Engineer: Which surface of the target, a PKD domain-containing protein from Pedobacter, does this minibinder cover?

Target sequence: MKIEKLIGCLLIVAMSFVACKKTSERVIDCFGESFLLSVHVKVNEANGKQVATEVKYLGSKTISGIKWEYGDGSTESTTGLVGNHTYASAGTYTVKARVSFRDGKSSCEVDPTKNVSIQ

Starting binder: SAFKRAFQRLIDWLKRNPQLTQRQVVEELAAFLAEQRRKGGLNANDEGMVRYLEELARRTLAFLEPDPEQNTEEKRRSFIFFLELFLAVNQ

Modelled complex:
Amino acid sequence: MKIEKLIGCLLIVAMSFVACKKTSERVIDCFGESFLLSVHVKVNEANGKQVATEVKYLGSKTISGIKWEYGDGSTESTTGLVGNHTYASAGTYTVKARVSFRDGKSSCEVDPTKNVSIQ
Amino acid sequence: SAFKRAFQRLIDWLKRNPQLTQRQVVEELAAFLAEQRRKGGLNANDEGMVRYLEELARRTLAFLEPDPEQNTEEKRRSFIFFLELFLAVNQ
């Protein structure tokens, strides 16, 4: 569940008080993980168009998977914290890690980003 | 509750002090929580809020220490907004 749905949940609180309160608590807890995540991008010294990406995380939840969006239309799904990509062209790209957390039967998603300059 | 009113005052103060970095905002939260525990009088709901925020503050400071590039104004504004929403959900 994406953080942007928090606002929608708050707007319908009057109509589904108990269900919306429980959903809001889950969304708030997921939002809190965003302060404990970062994306790091390392450009390969030997090939300046090649990057290794990594999520660093210091929270208590289980990361179930990452969908990487490299900013050039390419994506990669990983179960580990590391991605690899080679850009075709120089440019500034936004790398996004769509990080899925498992919380029992529930999941939530937090999407940290990092800009990288490729030469 | 007295805790929730004090927490709202902290949030308002943080918003009036935009020169504070994200690390400083989290440090102020940690100090506020310690004072609230020292004063006592937390009901069960307030106690749960304090426990959650203490752990978040502790982990966030540990996360920021080795990684100063995460100490951004974007994270600061987001964190203050999070505190507002957290208080609202727990009213």

Analyst: Mainly a helix bearing the target's I28, F31, F35 and L36, plus neighbouring strands and a loop. The binder meets it with its third and fourth helices and the loop between them. All structures and outcomes here are model predictions, so experiments might disagree.

Engineer: True or false: Y52→M + F82→V weakens binding relative to the start.

Analyst: True, predicted binding is far worse. The binder's F82, on helix 4, lies against the target's I28, F31, G32 and F35, while Y52, on helix 3, only grazes the target. The variant has no reliable pose. Valine may be too small, but either substitution could be responsible.

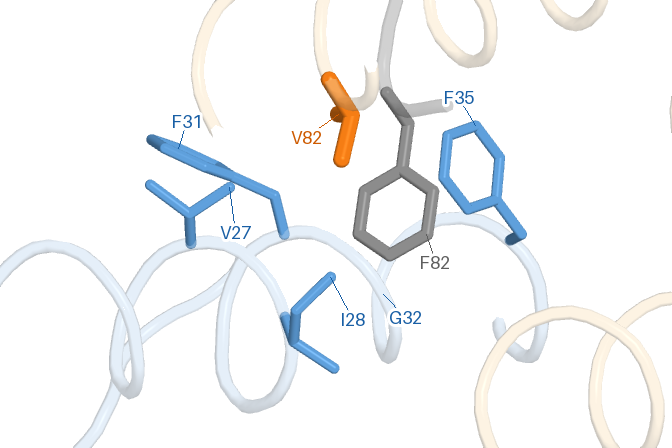
F82→V near the target's I28, F31, G32 and F35, with the old side chain gray, the new one orange and target residues blue. Only one of the repeated predictions is pictured each time, with dashes for its possible hydrogen bonds; a bond that most other predictions lack is treated as absent in the text.

Engineer: Any binding benefit from L42→F?

Analyst: Yes, a predicted benefit, making this the best design so far. Neither side chain at this binder loop position holds a contact with the target, so contacts don't explain the gain.

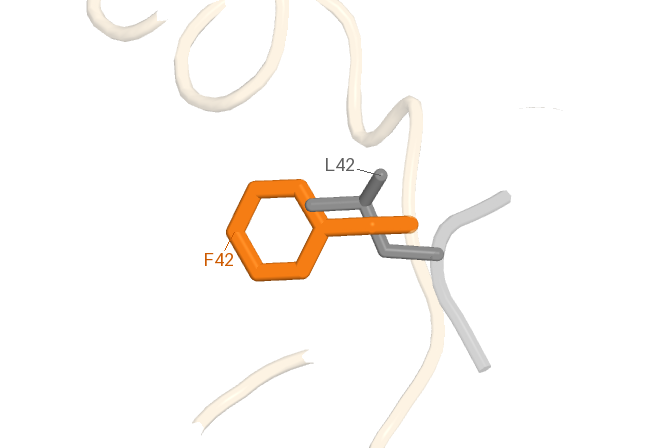
L42→F, with no target residue close enough to draw.

Engineer: Does V89→Y + N90→K favour or disfavour binding?

Analyst: It strongly disfavours predicted binding. On binder helix 4, V89 touches the target's S24, E25 and I28 and makes a backbone hydrogen bond to K21. Tyrosine keeps only I28, perhaps being too bulky. Position 90 trades a glancing touch on the target's K21 for a salt bridge with D29, which doesn't rescue the pair.

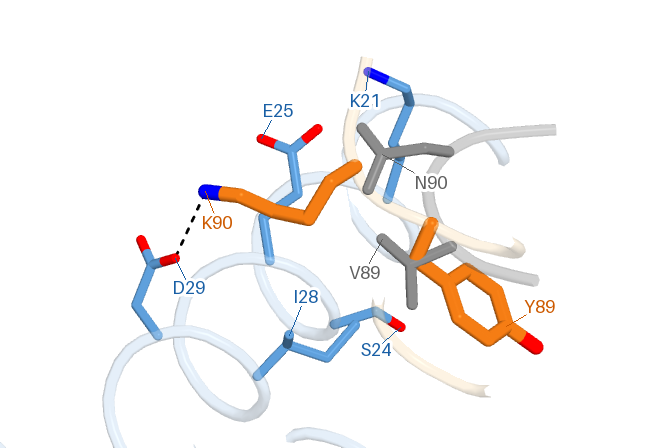
V89→Y + N90→K beside the target's K21, S24, E25, I28 and D29.

Engineer: Does Q22→M compromise binding relative to the best design so far?

Analyst: Yes, in the model it does. Glutamine and methionine alike barely reach from binder helix 2 to the target's F35, leaving the loss unexplained.

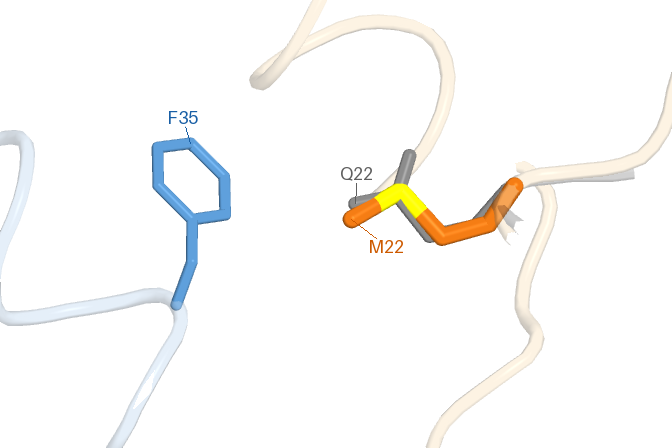
Q22→M near the target's F35.

Engineer: Can you tell me whether F82→L damages the interface?

Analyst: Yes, predicted binding suffers badly. Leucine keeps the target's I28, F31 and F35 but misses G32, and the binder's F86 loses I28. Glycine's lack of a side chain leaves a hollow in a helix surface, which a flat ring probably fills better.

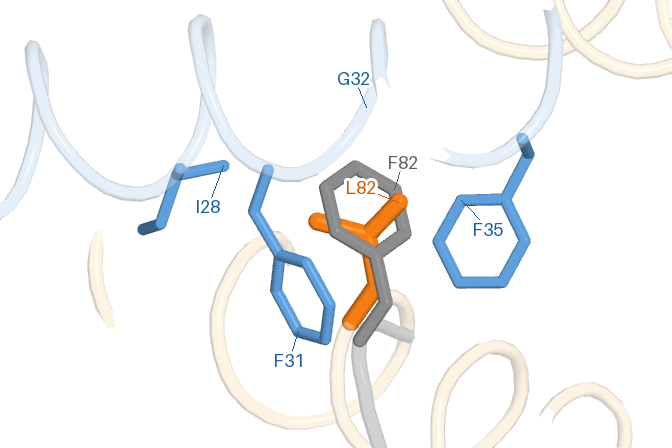
F82→L among the target's I28, F31, G32 and F35.

Engineer: True or false: with R59→E + F82→D, the binder falls behind the best design so far.

Analyst: True, far behind in predicted binding. R59, on binder helix 3, rests on the target's L36, G59 and S60 and hydrogen-bonds to L58's backbone. Glutamate cannot donate that bond, and aspartate at 82 would bury a charge among oily residues. Either could explain why no dependable pose emerges.

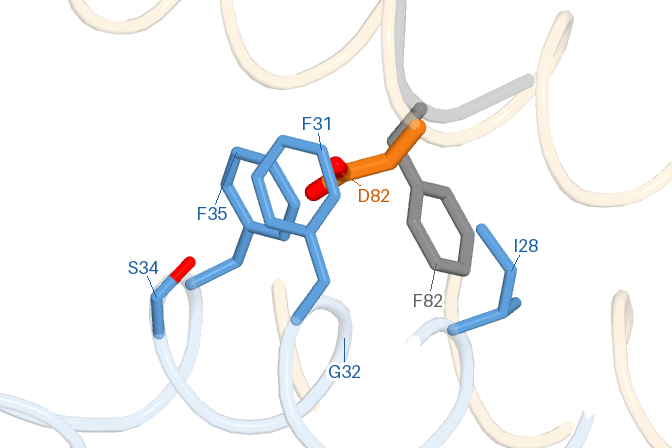
F82→D, laid onto the earlier design's pose, by the target's I28, F31, G32 and F35.

Engineer: Any benefit from Q22→M + T60→I?

Analyst: Yes, predicted binding improves, and both carry forward. On binder helix 3, T60 only brushes the target's F35 and L36, whereas isoleucine packs against both. The binder's M22 now settles on F35 too, though its K75 loses a hydrogen bond to the target's S34 backbone. Since Q22→M alone hurts, the more hydrophobic I60 probably makes the difference, directly or by supporting M22.

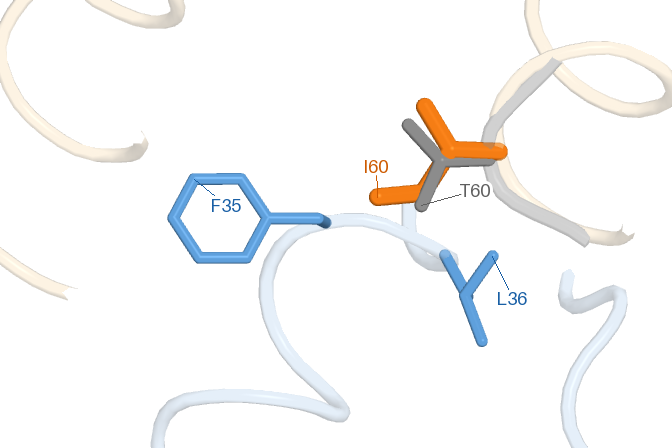
T60→I beside the target's F35 and L36.

Engineer: Which way does D67→N + F79→L push binding?

Analyst: Sharply down, the model says. In the binder's loop, asparagine retains the hydrogen bond to the target's H40, and on helix 4, leucine still meets F35. Elsewhere, the binder's K75 regains its bond, but its L56, E69 and L85 lose the target's L36, K114 and F31 respectively. The pair may subtly shift the binder's seating.

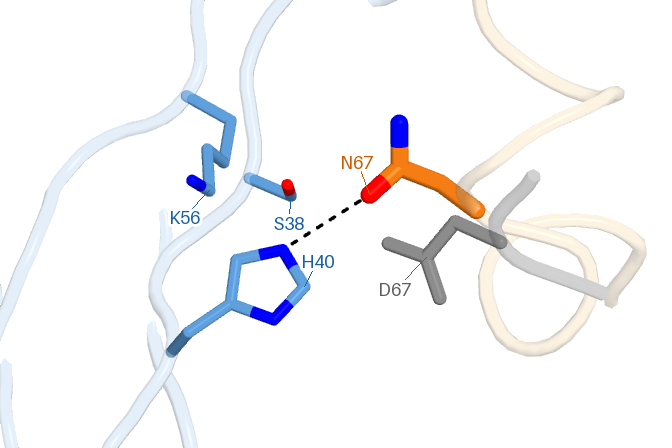
D67→N near the target's S38, H40 and K56.

Engineer: Does K39→R compromise binding?

Analyst: No, it roughly matches the best design so far in predicted binding, and isn't kept. Both side chains on binder helix 2 are positive and lack lasting target contact. The binder's K75 bond returns without evident benefit.

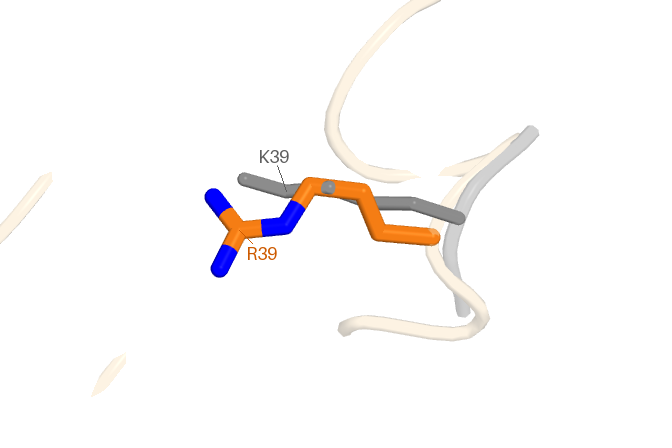
K39→R, with no target residue within drawing range.

Engineer: Would Y52→H + F79→V damage the interface?

Analyst: Yes, severely, by prediction. The binder's Y52 skims the target's I28, D29 and G32, and its F79 presses on F35. Valine may be too short to replace that ring, but with no trustworthy pose and both positions changed, blame is uncertain.

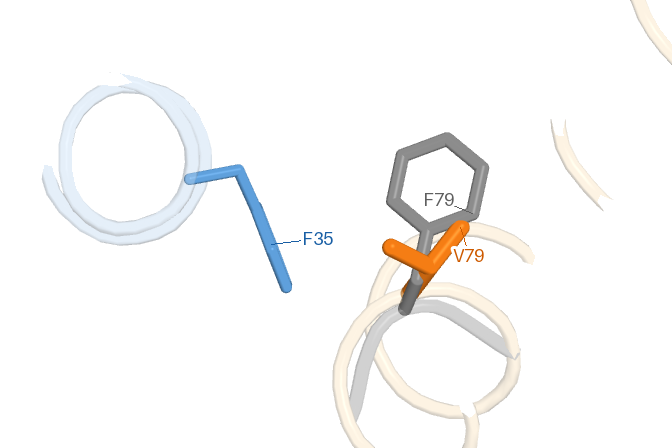
F79→V, laid onto the earlier design's pose, near the target's F35.

Engineer: True or false: S78→F + F86→V weakens binding.

Analyst: False, it's expected to bind about as well, so the best design so far stands. These helix 4 positions keep their target partners, F35 for 78 and I28 for 86. The binder's L56 gains the target's G32 while its V89 loses E25. Both sites may tolerate size changes, or the effects may cancel.

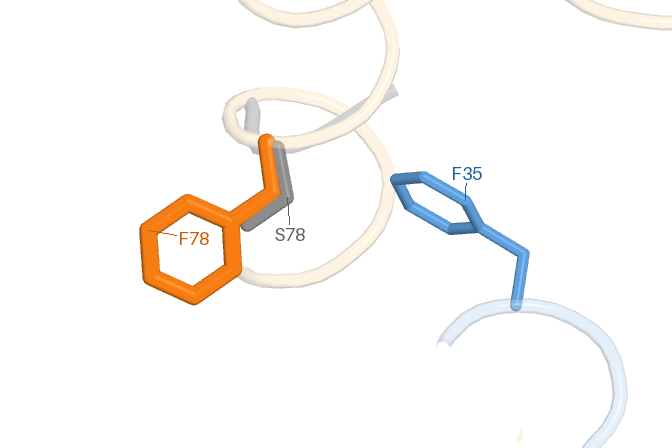
S78→F next to the target's F35.

Engineer: Any benefit from F81→M + L85→F?

Analyst: None, it's a predicted liability. The binder's F81 and L85, on helix 4, both cover the target's F31. Methionine hardly touches it, and phenylalanine at 85 keeps I28 but trades F31 for V27. Uncovering that ring plausibly accounts for the cost.

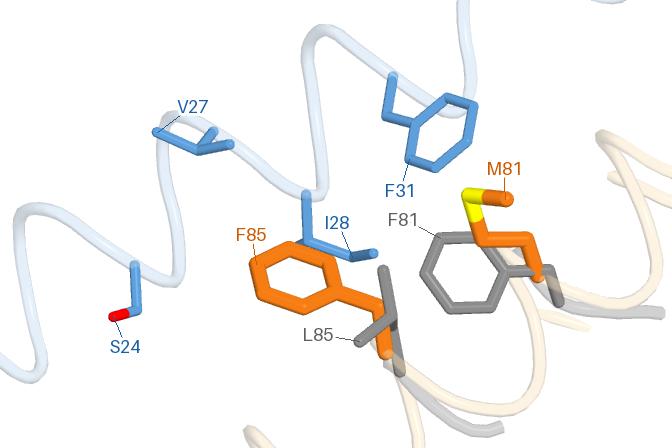
F81→M + L85→F by the target's V27, I28 and F31.

Engineer: Comment on whether R59→N + L85→F favours binding.

Analyst: It disfavours modelled binding. The shorter asparagine keeps the target's L36 but loses G59, S60 and the bond to L58. The binder's F85 again trades F31 for V27, its V89 loses E25, and its K75 bond returns. Either substitution could cause the drop.

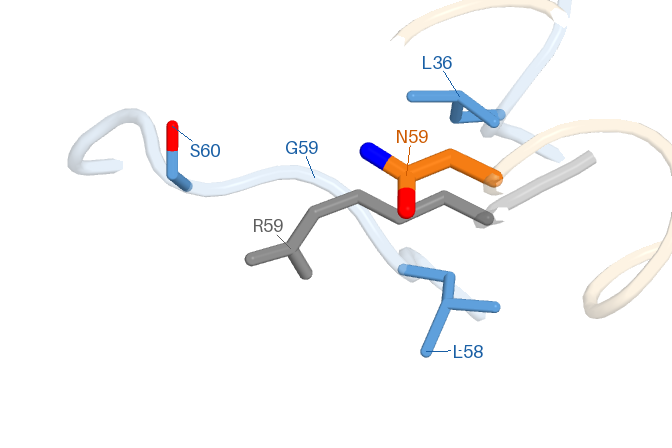
R59→N near the target's L36, L58, G59 and S60.

Engineer: Does W13→F + P66→E compromise binding?

Analyst: No, it's a computed improvement, and both carry forward. Position 13, on binder helix 1, has no stable target contact either way. Glutamate at 66, on helix 3, lightly touches the target's K56 and L58, where proline has no steady contact. The binder's D67 gains a hydrogen bond to the target's S38, and the K75 bond returns. Replacing rigid proline may let the adjoining loop settle, though neither substitution is isolated.

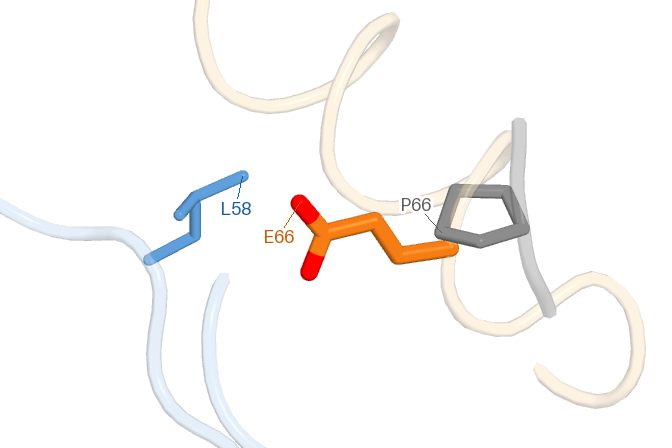
P66→E near the target's L58, with the old binder laid onto the new pose.

Engineer: Can you say whether Y52→L + F82→I harms the interface?

Analyst: Yes, predicted binding falls steeply. The binder's L52 now sits against the target's E25 and I28, but isoleucine at 82 loses I28 and G32. Other contacts reshuffle, with the binder's F63 and K75 gaining F35 while its F81 loses F31 and its V89 loses I28. That fits a need for the ring at 82, though L52 may contribute.

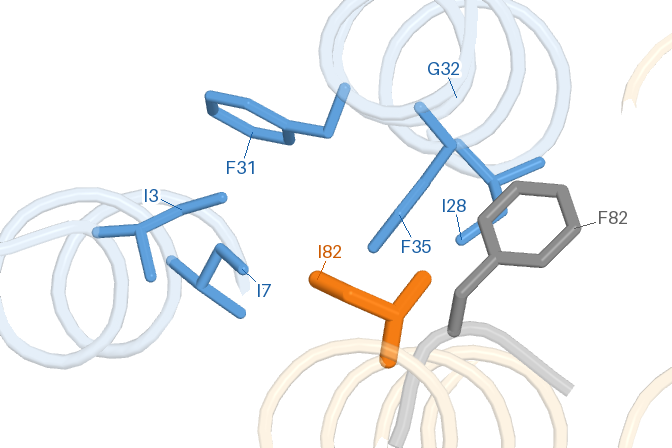
F82→I among the target's I28, F31, G32 and F35.

Engineer: True or false: A62→R leaves the binder weaker.

Analyst: False, predicted binding is about equal, and the substitution isn't kept. From binder helix 3, arginine lies along the target's L58, which alanine scarcely reaches. Extra contact doesn't always help.

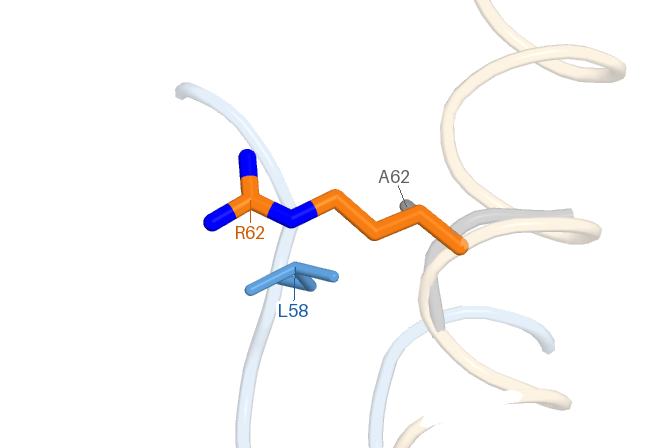
A62→R beside the target's L58.

Engineer: Which design is best overall?

Analyst: The one carrying W13→F + Q22→M + L42→F + T60→I + P66→E. Its predicted binding is far better than the start's, with a confidently modelled interface.

Final binder: SAFKRAFQRLIDFLKRNPQLTMRQVVEELAAFLAEQRRKGGFNANDEGMVRYLEELARRILAFLEEDPEQNTEEKRRSFIFFLELFLAVNQ

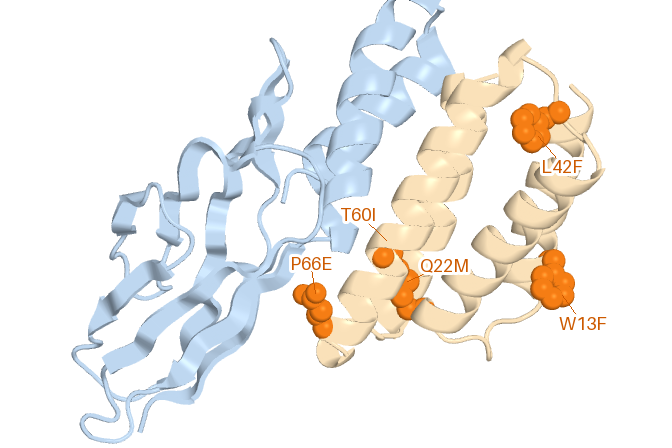
The final complex, with the target pale blue, the binder pale orange and side chains that differ from the start as orange spheres.

Engineer: What does this target want from a binder?

Analyst: The predictions favour hydrophobic cover for its helix. The clearest preference is binder F82, spanning the target's I28, F31, G32 and F35. Evidence from paired substitutions also supports binder F81 and L85 on the target's F31, F79 and M22 on F35, I60 on F35 and L36, and a compact V89 near S24 and I28.

Alongside, the best design lays F63 across the target's L36, L37, S38, K56 and L58, and adds polar anchors: binder R59 to the L58 backbone, D67 to S38 and H40, and E69 to K114.

The predictions argue against replacing the ring at 82, even with leucine. More tentatively, they discourage uncovering the target's F31, shrinking the binder's F79 or R59, and adding bulk at 89.